# Design review: a minibinder against arsenate reductase

Target, arsenate reductase from Echinimonadaceae: MSTHHATVYGISNCDTVRKARKWLEKNAIDFNFQDVREQPLAQSQLAEWASQVGWEVLFNKRSTSYRGLSDEQKQNLDEASAVALILEQPTLMKRPVLITGDTIIVGFNDKLYSPLLP

Starting minibinder, 79 residues: SNYESAAVAELARKFLKFLRKFKHPKAKKYARKLKERLPGVDYSNVGLVEIDDKEWGDADPDDVWIFLQDLAEAVRRQQ

Predicted structure:
């Protein structure tokens, strides 16, 4: 898959998202950025990601939005409900999510992004 | 103007204490952001604030910061 065009999804105020964008710029990797609170994900798009990497990989149980969920919501969490909750409350999705071709990378650190280097 | 919600002030102080207690590398950055964006909050008593180590030790600091900003804005809009 080509690594010359990537899309980074996240929230622009998130420090980890800013680090990821700076890393890509430093390494001359072209990318587009989509702020998911300003340009929401489509349900089908998010469902495809959850199918590929697993909803538990995408779901941010460390968020304050998760803390606000009822015990029933937490106990009944599955792929379909995780997708629905993230669409309602984007901070329930881990950030950033990088898409390039068929590759999905969730989160950021130098180790996670190193395969993008030539 | 000053913040009018005890909840925003308490969360801001808890967040700063969390960052300092766990020697978080973003502690200085977020301390500056808090003083700049939430100037009406009294940060002098951060040491007296209680935090739940199990809950806060696993907290995502970027998410807490986003939530704090959203909460502060919601309080401001209801004025």
């Amino acid at each position: 898959m080509s690594t010359h065009h990537a899309t980074v999804y996240g929230i622009s105020n998130c420090d980890t998202v800013r680090k990821a964008r700076k890393w890509l710029e430093k390494n001359a990797i072209d990318f587009n950025f989509q702020d998911v609170r300003e340009q929401p994900l489509a349900q089908s798009q998010l469902a495809e990601w959850a199918s590929q990497v697993g909803w538990e990989v995408l779901f941010n149980k460390r968020s304050t939005s998760y803390r606000g969920l009822s015990d029933e919501q937490k106990q009944n969490l599955d792929e379909a409900s995780a997708v629905a909750l993230i669409l309602e409350q984007p901070t329930l999705m881990k950030r950033p999510v990088l898409i390039t071709g068929d590759t999905i990378i969730v989160g950021f650190n130098d180790k996670l992004y190193s395969p993008l280097l030539p | 103007s000053n913040y009018e919600s005890a909840a925003v002030a308490e969360l801001a102080r808890k967040f700063l204490k969390f960052l300092r207690k766990f020697k978080h590398p973003k502690a200085k950055k977020y301390a500056r952001k808090l003083k700049e964006r939430l100037p009406g909050v009294d940060y002098s008593n951060v040491g007296l604030v209680e935090i739940d180590d199990k809950e806060w030790g696993d907290a995502d600091p970027d998410d807490v910061w986003i939530f704090l900003q959203d909460l502060a804005e919601a309080v401001r809009r209801q004025q």

The site on the target comprised one stretch bearing Ile11, Asn13, Cys14, Asp15, Thr16 and Lys19, and another bearing Asn60, Arg62, Ser63, Thr64 and Arg67, together with Arg37, Thr91 and Arg95. It was a polar, arginine-rich surface of loops and helices. The starting binder set helix 2 beside target Asp15, helix 3 and the following loop against target Arg67 and Arg62, and helix 4 across both stretches.

All structures and outcomes here are model predictions, untested by experiment. Each mutant was made from the incumbent, the best design up to that point, and compared with it. Edits always refer to binder residues.

## Helix 2, helix 4 and the loop before it

Mutant 1 carried Lys29→Glu + Phe67→Asp, and the predicted consequence was strengthened binding. On binder helix 2, Lys29 had formed a salt bridge with target Asp15 while lying near the like charge of target Arg18. Glu29 bridged to target Lys19 instead, at the price of sitting near the acidic target Asp15. On helix 4, Asp67 packed against target Thr64 as the phenylalanine had and added a hydrogen bond to it, while binder Asp63 shifted its hydrogen bonding from target Thr64 to Asn60. A small polar partner may suit that threonine, but neither edit was tried alone. Both were carried forward.

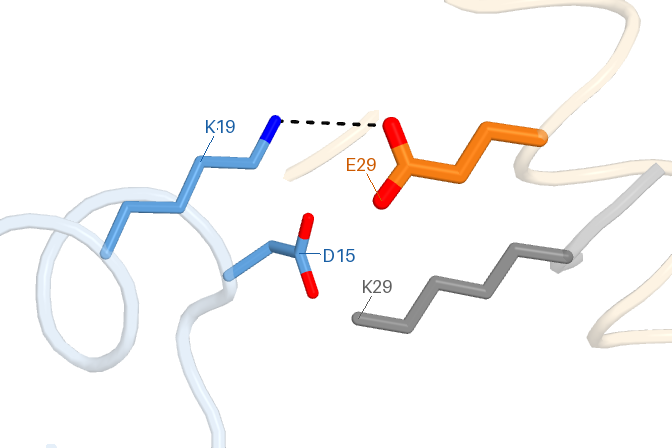
Lys29→Glu beside target Asp15 and Lys19, with the old side chain in gray, the new one in orange and target residues in blue. Dashes in these pictures mark polar contacts in a single prediction; the description keeps to bonds found in a majority of the models.

Following Lys28→Asp + Val64→Ile + Ala74→Glu in mutant 2, the complex was predicted to be more stable. Binder positions 28 and 74 made no lasting contact with the target before or after. Ile64, on helix 4, just grazed target Thr64 and Arg67, where the shorter valine had made no steady contact. So light a touch hardly explained the gain, although the added negative charge may have complemented the basic site from a distance. This mutant became the incumbent.

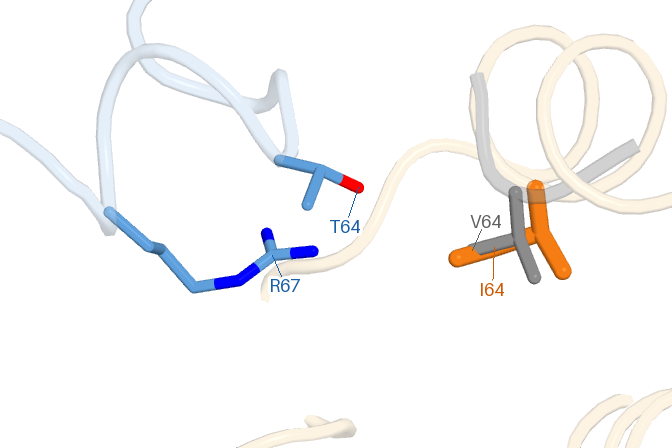
Val64→Ile with target Thr64 and Arg67.

Relative to the incumbent, Ala59→Met in mutant 3 seemed to favor complex formation in the model. This binder loop residue kept its backbone hydrogen bond to target Arg62, and its longer side chain now lay against target Thr64 and Arg67. Binder Asp67 also gained packing on target Thr64. As the sole edit, Met59 earned the credit, probably because its flexible chain covered nonpolar atoms that alanine could not reach. It was retained.

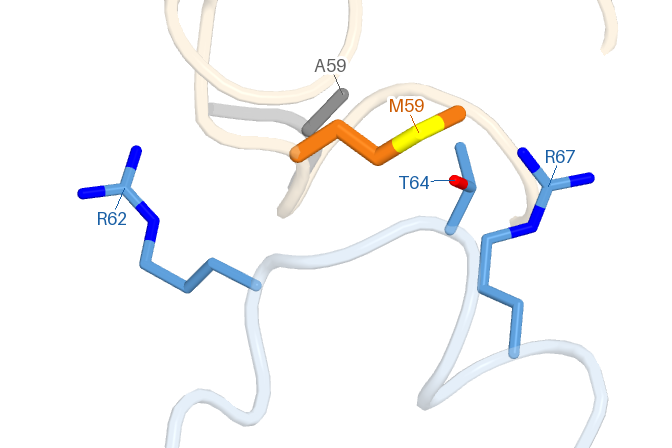
Ala59→Met with target Arg62, Thr64 and Arg67.

Our model estimated that Tyr30→Phe + Asp60→Tyr + Asp63→Asn, mutant 4, greatly diminished binding. No reliable binding arrangement emerged, so only the old contacts offered clues. Binder Tyr30 had merely brushed target Asp15, whereas Asp60 had rested against target Arg62 and paired with it backbone to backbone. Binder Asp63 had hydrogen-bonded to target Asn60, packed against Ser63 and formed a salt bridge with Arg95. Neutral asparagine cannot supply that bridge, which was one plausible cause. The edits were dropped.

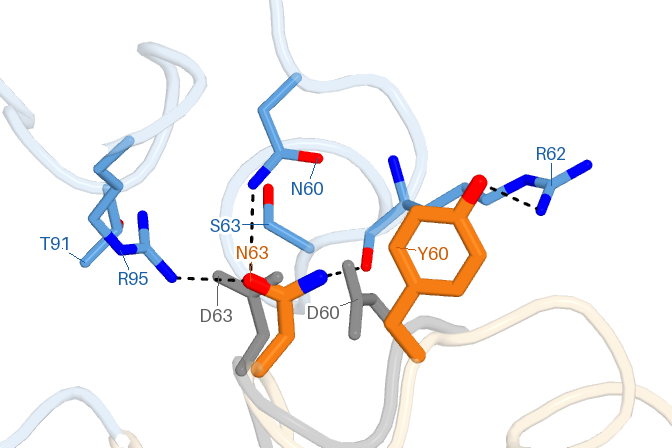
Asp63→Asn and Asp60→Tyr among target Asn60, Arg62, Ser63, Thr91 and Arg95.

## The edge around target Asp15

In mutant 5, Glu29→Arg + Tyr30→Met + Glu55→Ser, the modelled interaction was much weakened. Binder Arg29 gained a salt bridge with target Asp15 but pressed against the like charge of target Lys19, the glutamate's former partner. Binder Met30 packed against target Asp15. On helix 3, Ser55 kept a backbone hydrogen bond to target Arg67 and traded packing for a side-chain hydrogen bond. Removing two acids and adding a base near a basic surface may have outweighed the new contacts. The incumbent stayed.

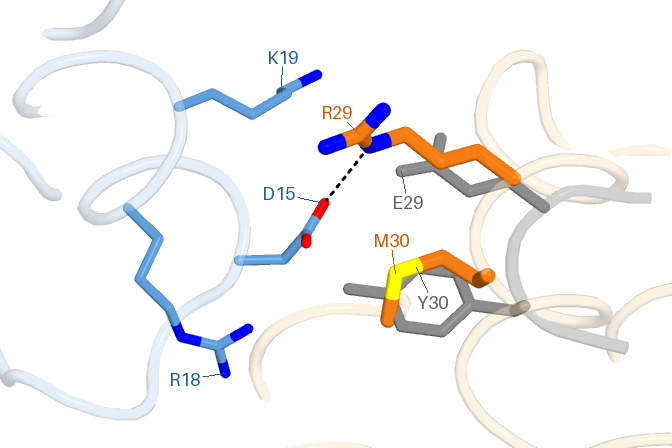
Glu29→Arg and Tyr30→Met beside target Asp15, Arg18 and Lys19.

Upon Tyr30→Asn + Leu38→Phe + Ile51→Leu in mutant 6, the complex was predicted to form more readily. None of the new side chains touched the target consistently. Binder position 30 lost its glancing contact with target Asp15, and binder Lys26 lost a hydrogen bond to target Thr16. Binder Lys33 no longer lay near target Arg18, which may have eased repulsion, but the contacts gave no clear explanation. All three edits passed into the incumbent.

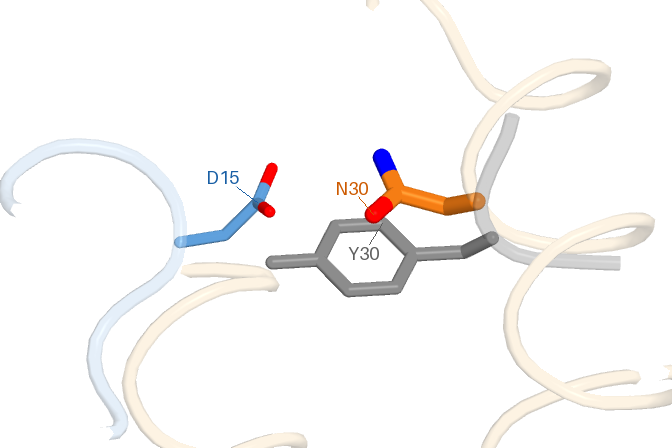
Tyr30→Asn near target Asp15.

## The loop and helix 4 across the site

Mutant 7 carried Lys33→Leu + Asp60→Met + Asp62→Asn, and the predicted consequence was severely weakened binding. The model could not place the binder with confidence. Binder Lys33 had formed a salt bridge with target Asp15, and Asp60 had lain against target Arg62. Binder Asp62 had packed against target Cys14 and hydrogen-bonded to both the backbone and side chain of target Thr16. A carboxylate accepts such bonds more strongly than an amide, which may have contributed. Nothing was kept.

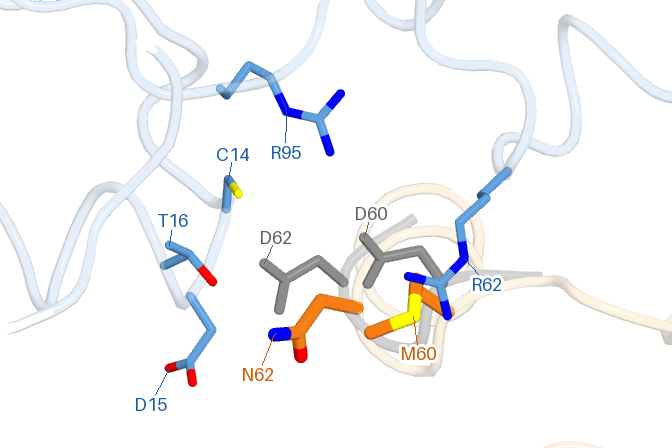
Asp62→Asn and Asp60→Met, laid onto the earlier design's pose, with target Cys14, Asp15, Thr16, Arg62 and Arg95.

Following Lys33→Arg + Asp60→Ser + Asp70→Leu in mutant 8, the computed complex was far less stable. Binder Ser60 preserved the contacts with target Arg62, though without a charge. Binder Arg33 still bridged to target Asp15 but came near target Arg18. On helix 4, Leu70 packed against target Ile11 and Arg37, giving up the aspartate's salt bridge with Arg37 and hydrogen bond to target Asn13. The bridge from binder Glu29 to target Lys19 also disappeared. Extra packing, here and elsewhere, apparently could not replace the charge pairing, and the incumbent stood.

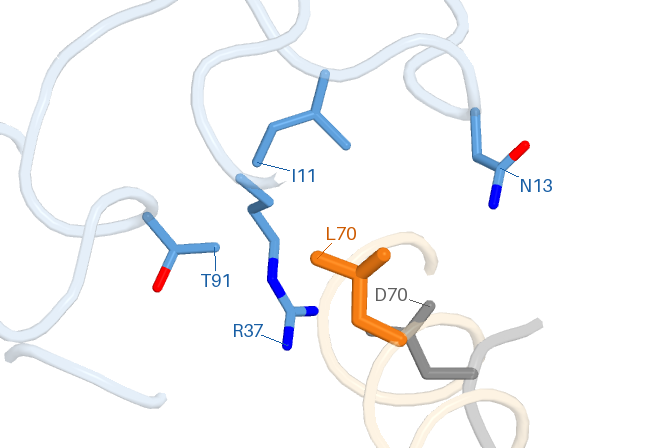
Asp70→Leu with target Ile11, Asn13, Arg37 and Thr91.

Relative to the incumbent, Glu55→Gln + Met59→Ser + Asp67→Tyr in mutant 9 seemed to strongly disfavor complex formation in the model. Its position on the target was uncertain. The edits removed the charge that had paired binder Glu55 with target Arg67, shortened the side chain that had covered target Thr64 and Arg67, and put a bulky ring where binder Asp67 had hydrogen-bonded to Thr64. Any of these could have been responsible, and all were discarded.

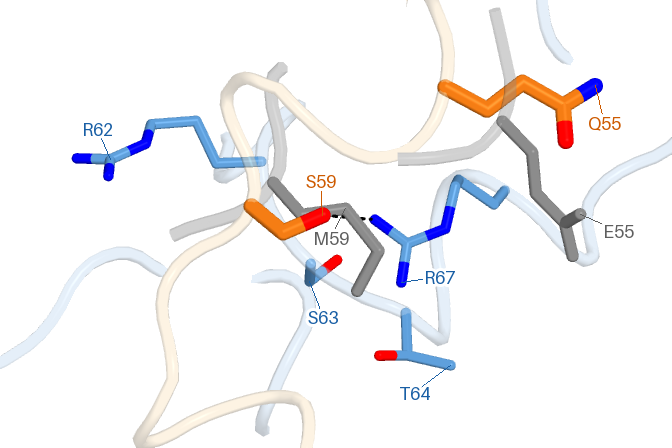
Met59→Ser and Glu55→Gln with target Arg62, Ser63, Thr64 and Arg67.

Our model estimated that Glu29→Asp + Met59→Tyr + Asp67→Phe, mutant 10, sharply diminished binding. It yielded no trustworthy complex and was set aside. The shorter binder Asp29 may have fallen short of target Lys19, and two aromatic rings may have crowded target Thr64 while forfeiting a hydrogen bond to it. The starting binder had docked with Phe67, so that residue alone was an unlikely explanation.

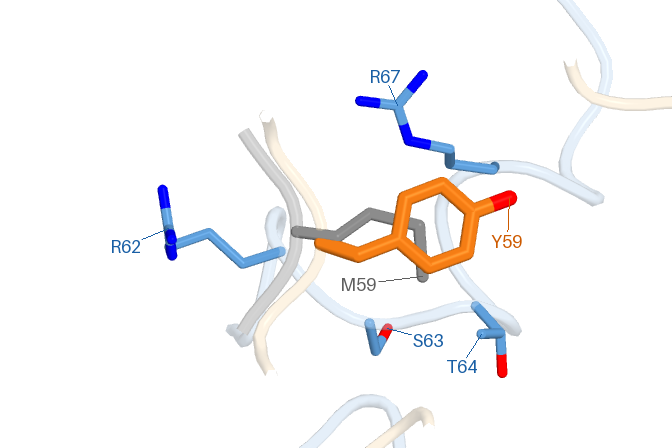
Met59→Tyr with target Arg62, Ser63, Thr64 and Arg67.

## Between target Cys14 and Arg95

In mutant 11, Asp60→Tyr + Asp62→Asn + Asp70→Asn, the predicted interaction was greatly weakened. No dependable docking was found. The three binder aspartates had faced target Arg62, Thr16 and Arg37, respectively. Asparagine nearly preserves their shape, so lost charge was a reasonable suspect, as was the bulk of Tyr60. The incumbent was unchanged.

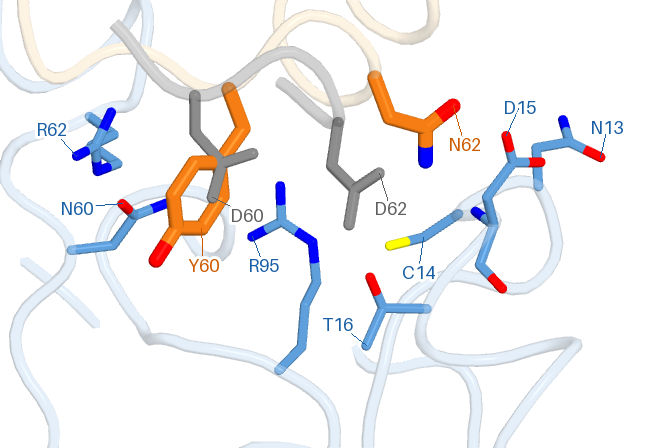
Asp62→Asn and Asp60→Tyr with target residues including Cys14, Thr16, Arg62 and Arg95.

Upon Asp62→Glu + Asp63→Gly in mutant 12, the complex was expected to form far less readily. Its geometry remained unresolved. Glycine removed the binder side chain that had engaged target Asn60, Ser63 and Arg95, and may also have loosened helix 4. Glutamate kept the charge at binder position 62 but was perhaps too long for the hydrogen bonds to target Thr16. Neither edit was adopted.

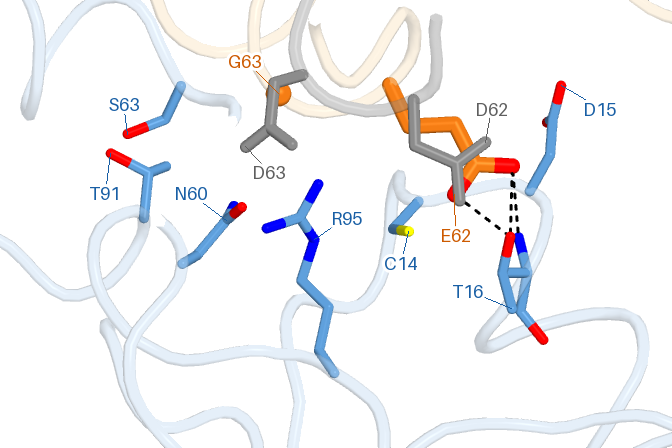
Asp62→Glu and Asp63→Gly with target residues including Cys14, Thr16, Asn60, Ser63 and Arg95.

Mutant 13 carried Asp60→Thr + Ile66→Glu, and the predicted consequence was much weaker binding. No convincing bound structure resulted. Binder Ile66 had rested against target Asn13 and Cys14, where burying a carboxylate could be costly, and threonine brought a neutral, branched side chain to the loop beside target Arg62. Net charge was unchanged, suggesting that overall acidity was not sufficient. The incumbent remained.

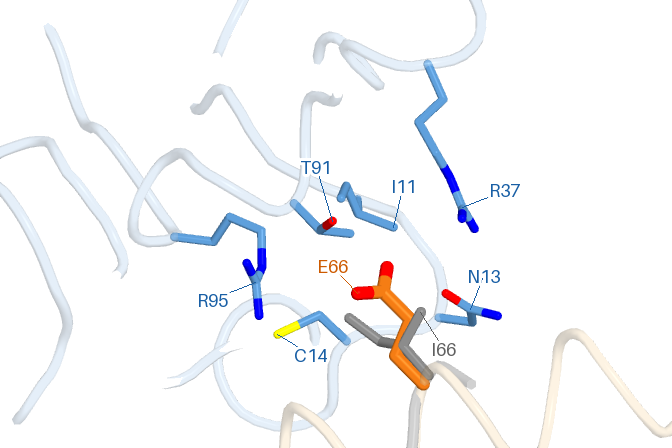
Ile66→Glu, laid onto the earlier design's pose, with target Ile11, Asn13, Cys14, Arg37, Thr91 and Arg95.

Following Glu29→Gly + Lys33→His + Asp63→Gln in mutant 14, the modelled complex was far less stable. The binder could not be positioned reliably. The replaced residues had formed salt bridges with target Lys19, Asp15 and Arg95, respectively, and their largely neutral substitutes probably could not sustain that pairing. The edits were left behind.

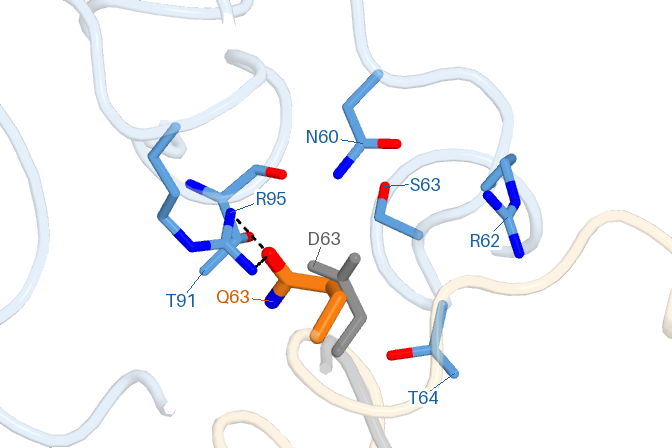
Asp63→Gln with target residues including Asn60, Ser63 and Arg95.

## Around target Thr64

Relative to the incumbent, Asp60→Ile + Asp63→Asn + Asp67→His in mutant 15 was predicted to strongly disfavor complex formation. There was no credible interface to inspect. The binder had lost the acids facing target Arg62, Arg95 and Thr64, consistent with a need for negative charge along this face, though their separate contributions were unknown. The incumbent held.

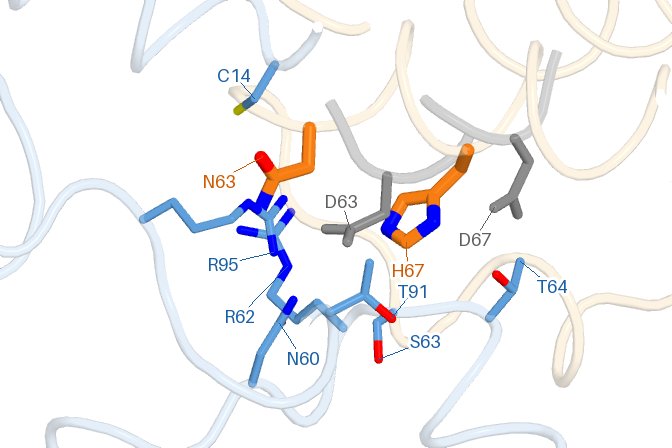
Asp63→Asn and Asp67→His, laid onto the earlier design's pose, with target residues including Asn60, Ser63, Thr64 and Arg95.

Our model estimated that Met59→Phe, mutant 16, greatly diminished binding. The ring still packed against target Thr64 and Arg67 and also reached Ser63, while the residue made a backbone hydrogen bond to target Arg62. Farther away, binder Asp70 lost its hydrogen bond to target Asn13. These contacts did not account for so large a drop; the rigid ring may have seated the binder less well than a flexible chain. Met59 stayed.

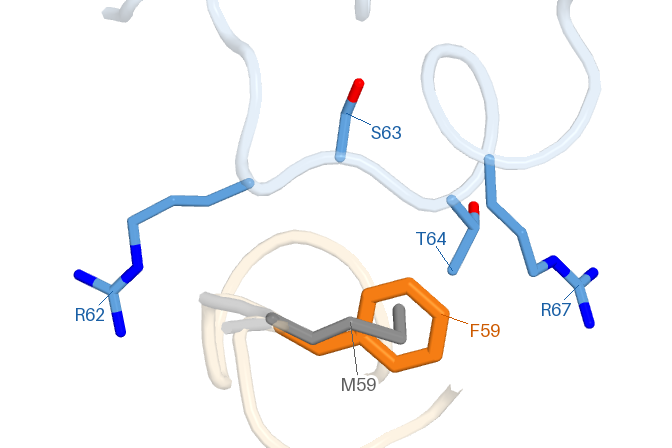
Met59→Phe with target Arg62, Ser63, Thr64 and Arg67.

In mutant 17, Lys33→Arg + Asp62→Glu + Asp67→Glu, the computed interaction was much weakened, although every charge was conserved. Binder Arg33 only skimmed target Asp15. Binder Glu62 hydrogen-bonded to the backbone of target Asp15 and no longer to Thr16, while binder Glu67 extended its hydrogen bonding from target Thr64 to include Ser65 and Thr91. Binder Glu29 lost its bridge to target Lys19, and Ile66 its packing on target Asn13. The longer side chains appeared to disturb a close fit, and they were not kept.

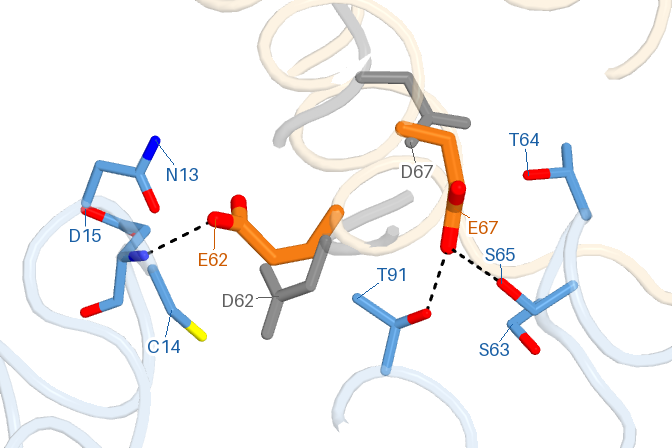
Asp62→Glu and Asp67→Glu with target residues including Cys14, Asp15, Thr64, Ser65 and Thr91.

## The whole interface

The best design was mutant 6, which inherited the edits of mutants 1, 2 and 3. It was predicted to bind far better than the start, with a confidently modelled interface.

Final sequence: SNYESAAVAELARKFLKFLRKFKHPKADENARKLKERFPGVDYSNVGLVELDDKEWGDMDPDDIWIDLQDLAEEVRRQQ

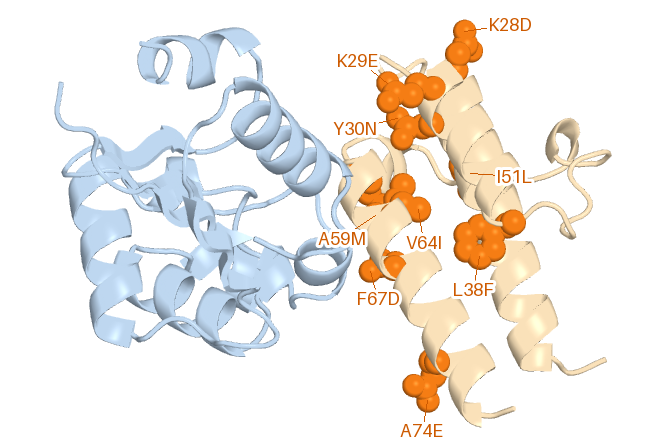
The final complex, with the target in pale blue, the binder in pale orange and side chains that differ from the start as orange spheres.

The predictions favored an acidic binder face built on helix 4 and the preceding loop. Short carboxylates carried much of it: binder Asp62 at target Thr16, Asp63 at target Asn60 and Arg95, Asp67 at target Thr64, Asp70 at target Asn13 and Arg37, and Asp60 alongside target Arg62. These positions were only edited in combination with others, so their individual importance remained an inference.

The clearest preference was at binder position 59, where flexible methionine over target Thr64 and Arg67 outperformed both alanine and phenylalanine in single edits. Binder Ile66 supplied nonpolar packing at target Asn13 and Cys14, and Gln69 hydrogen-bonded to the backbone of target Asn13. At the edges, the favored design paired binder Glu29, Lys33 and Glu55 with target Lys19, Asp15 and Arg67, respectively.

The predictions argued against neutralizing or lengthening the interface aspartates, placing aromatic rings at binder positions 59 or 67, putting a charge at position 66, or trading salt bridges for extra packing.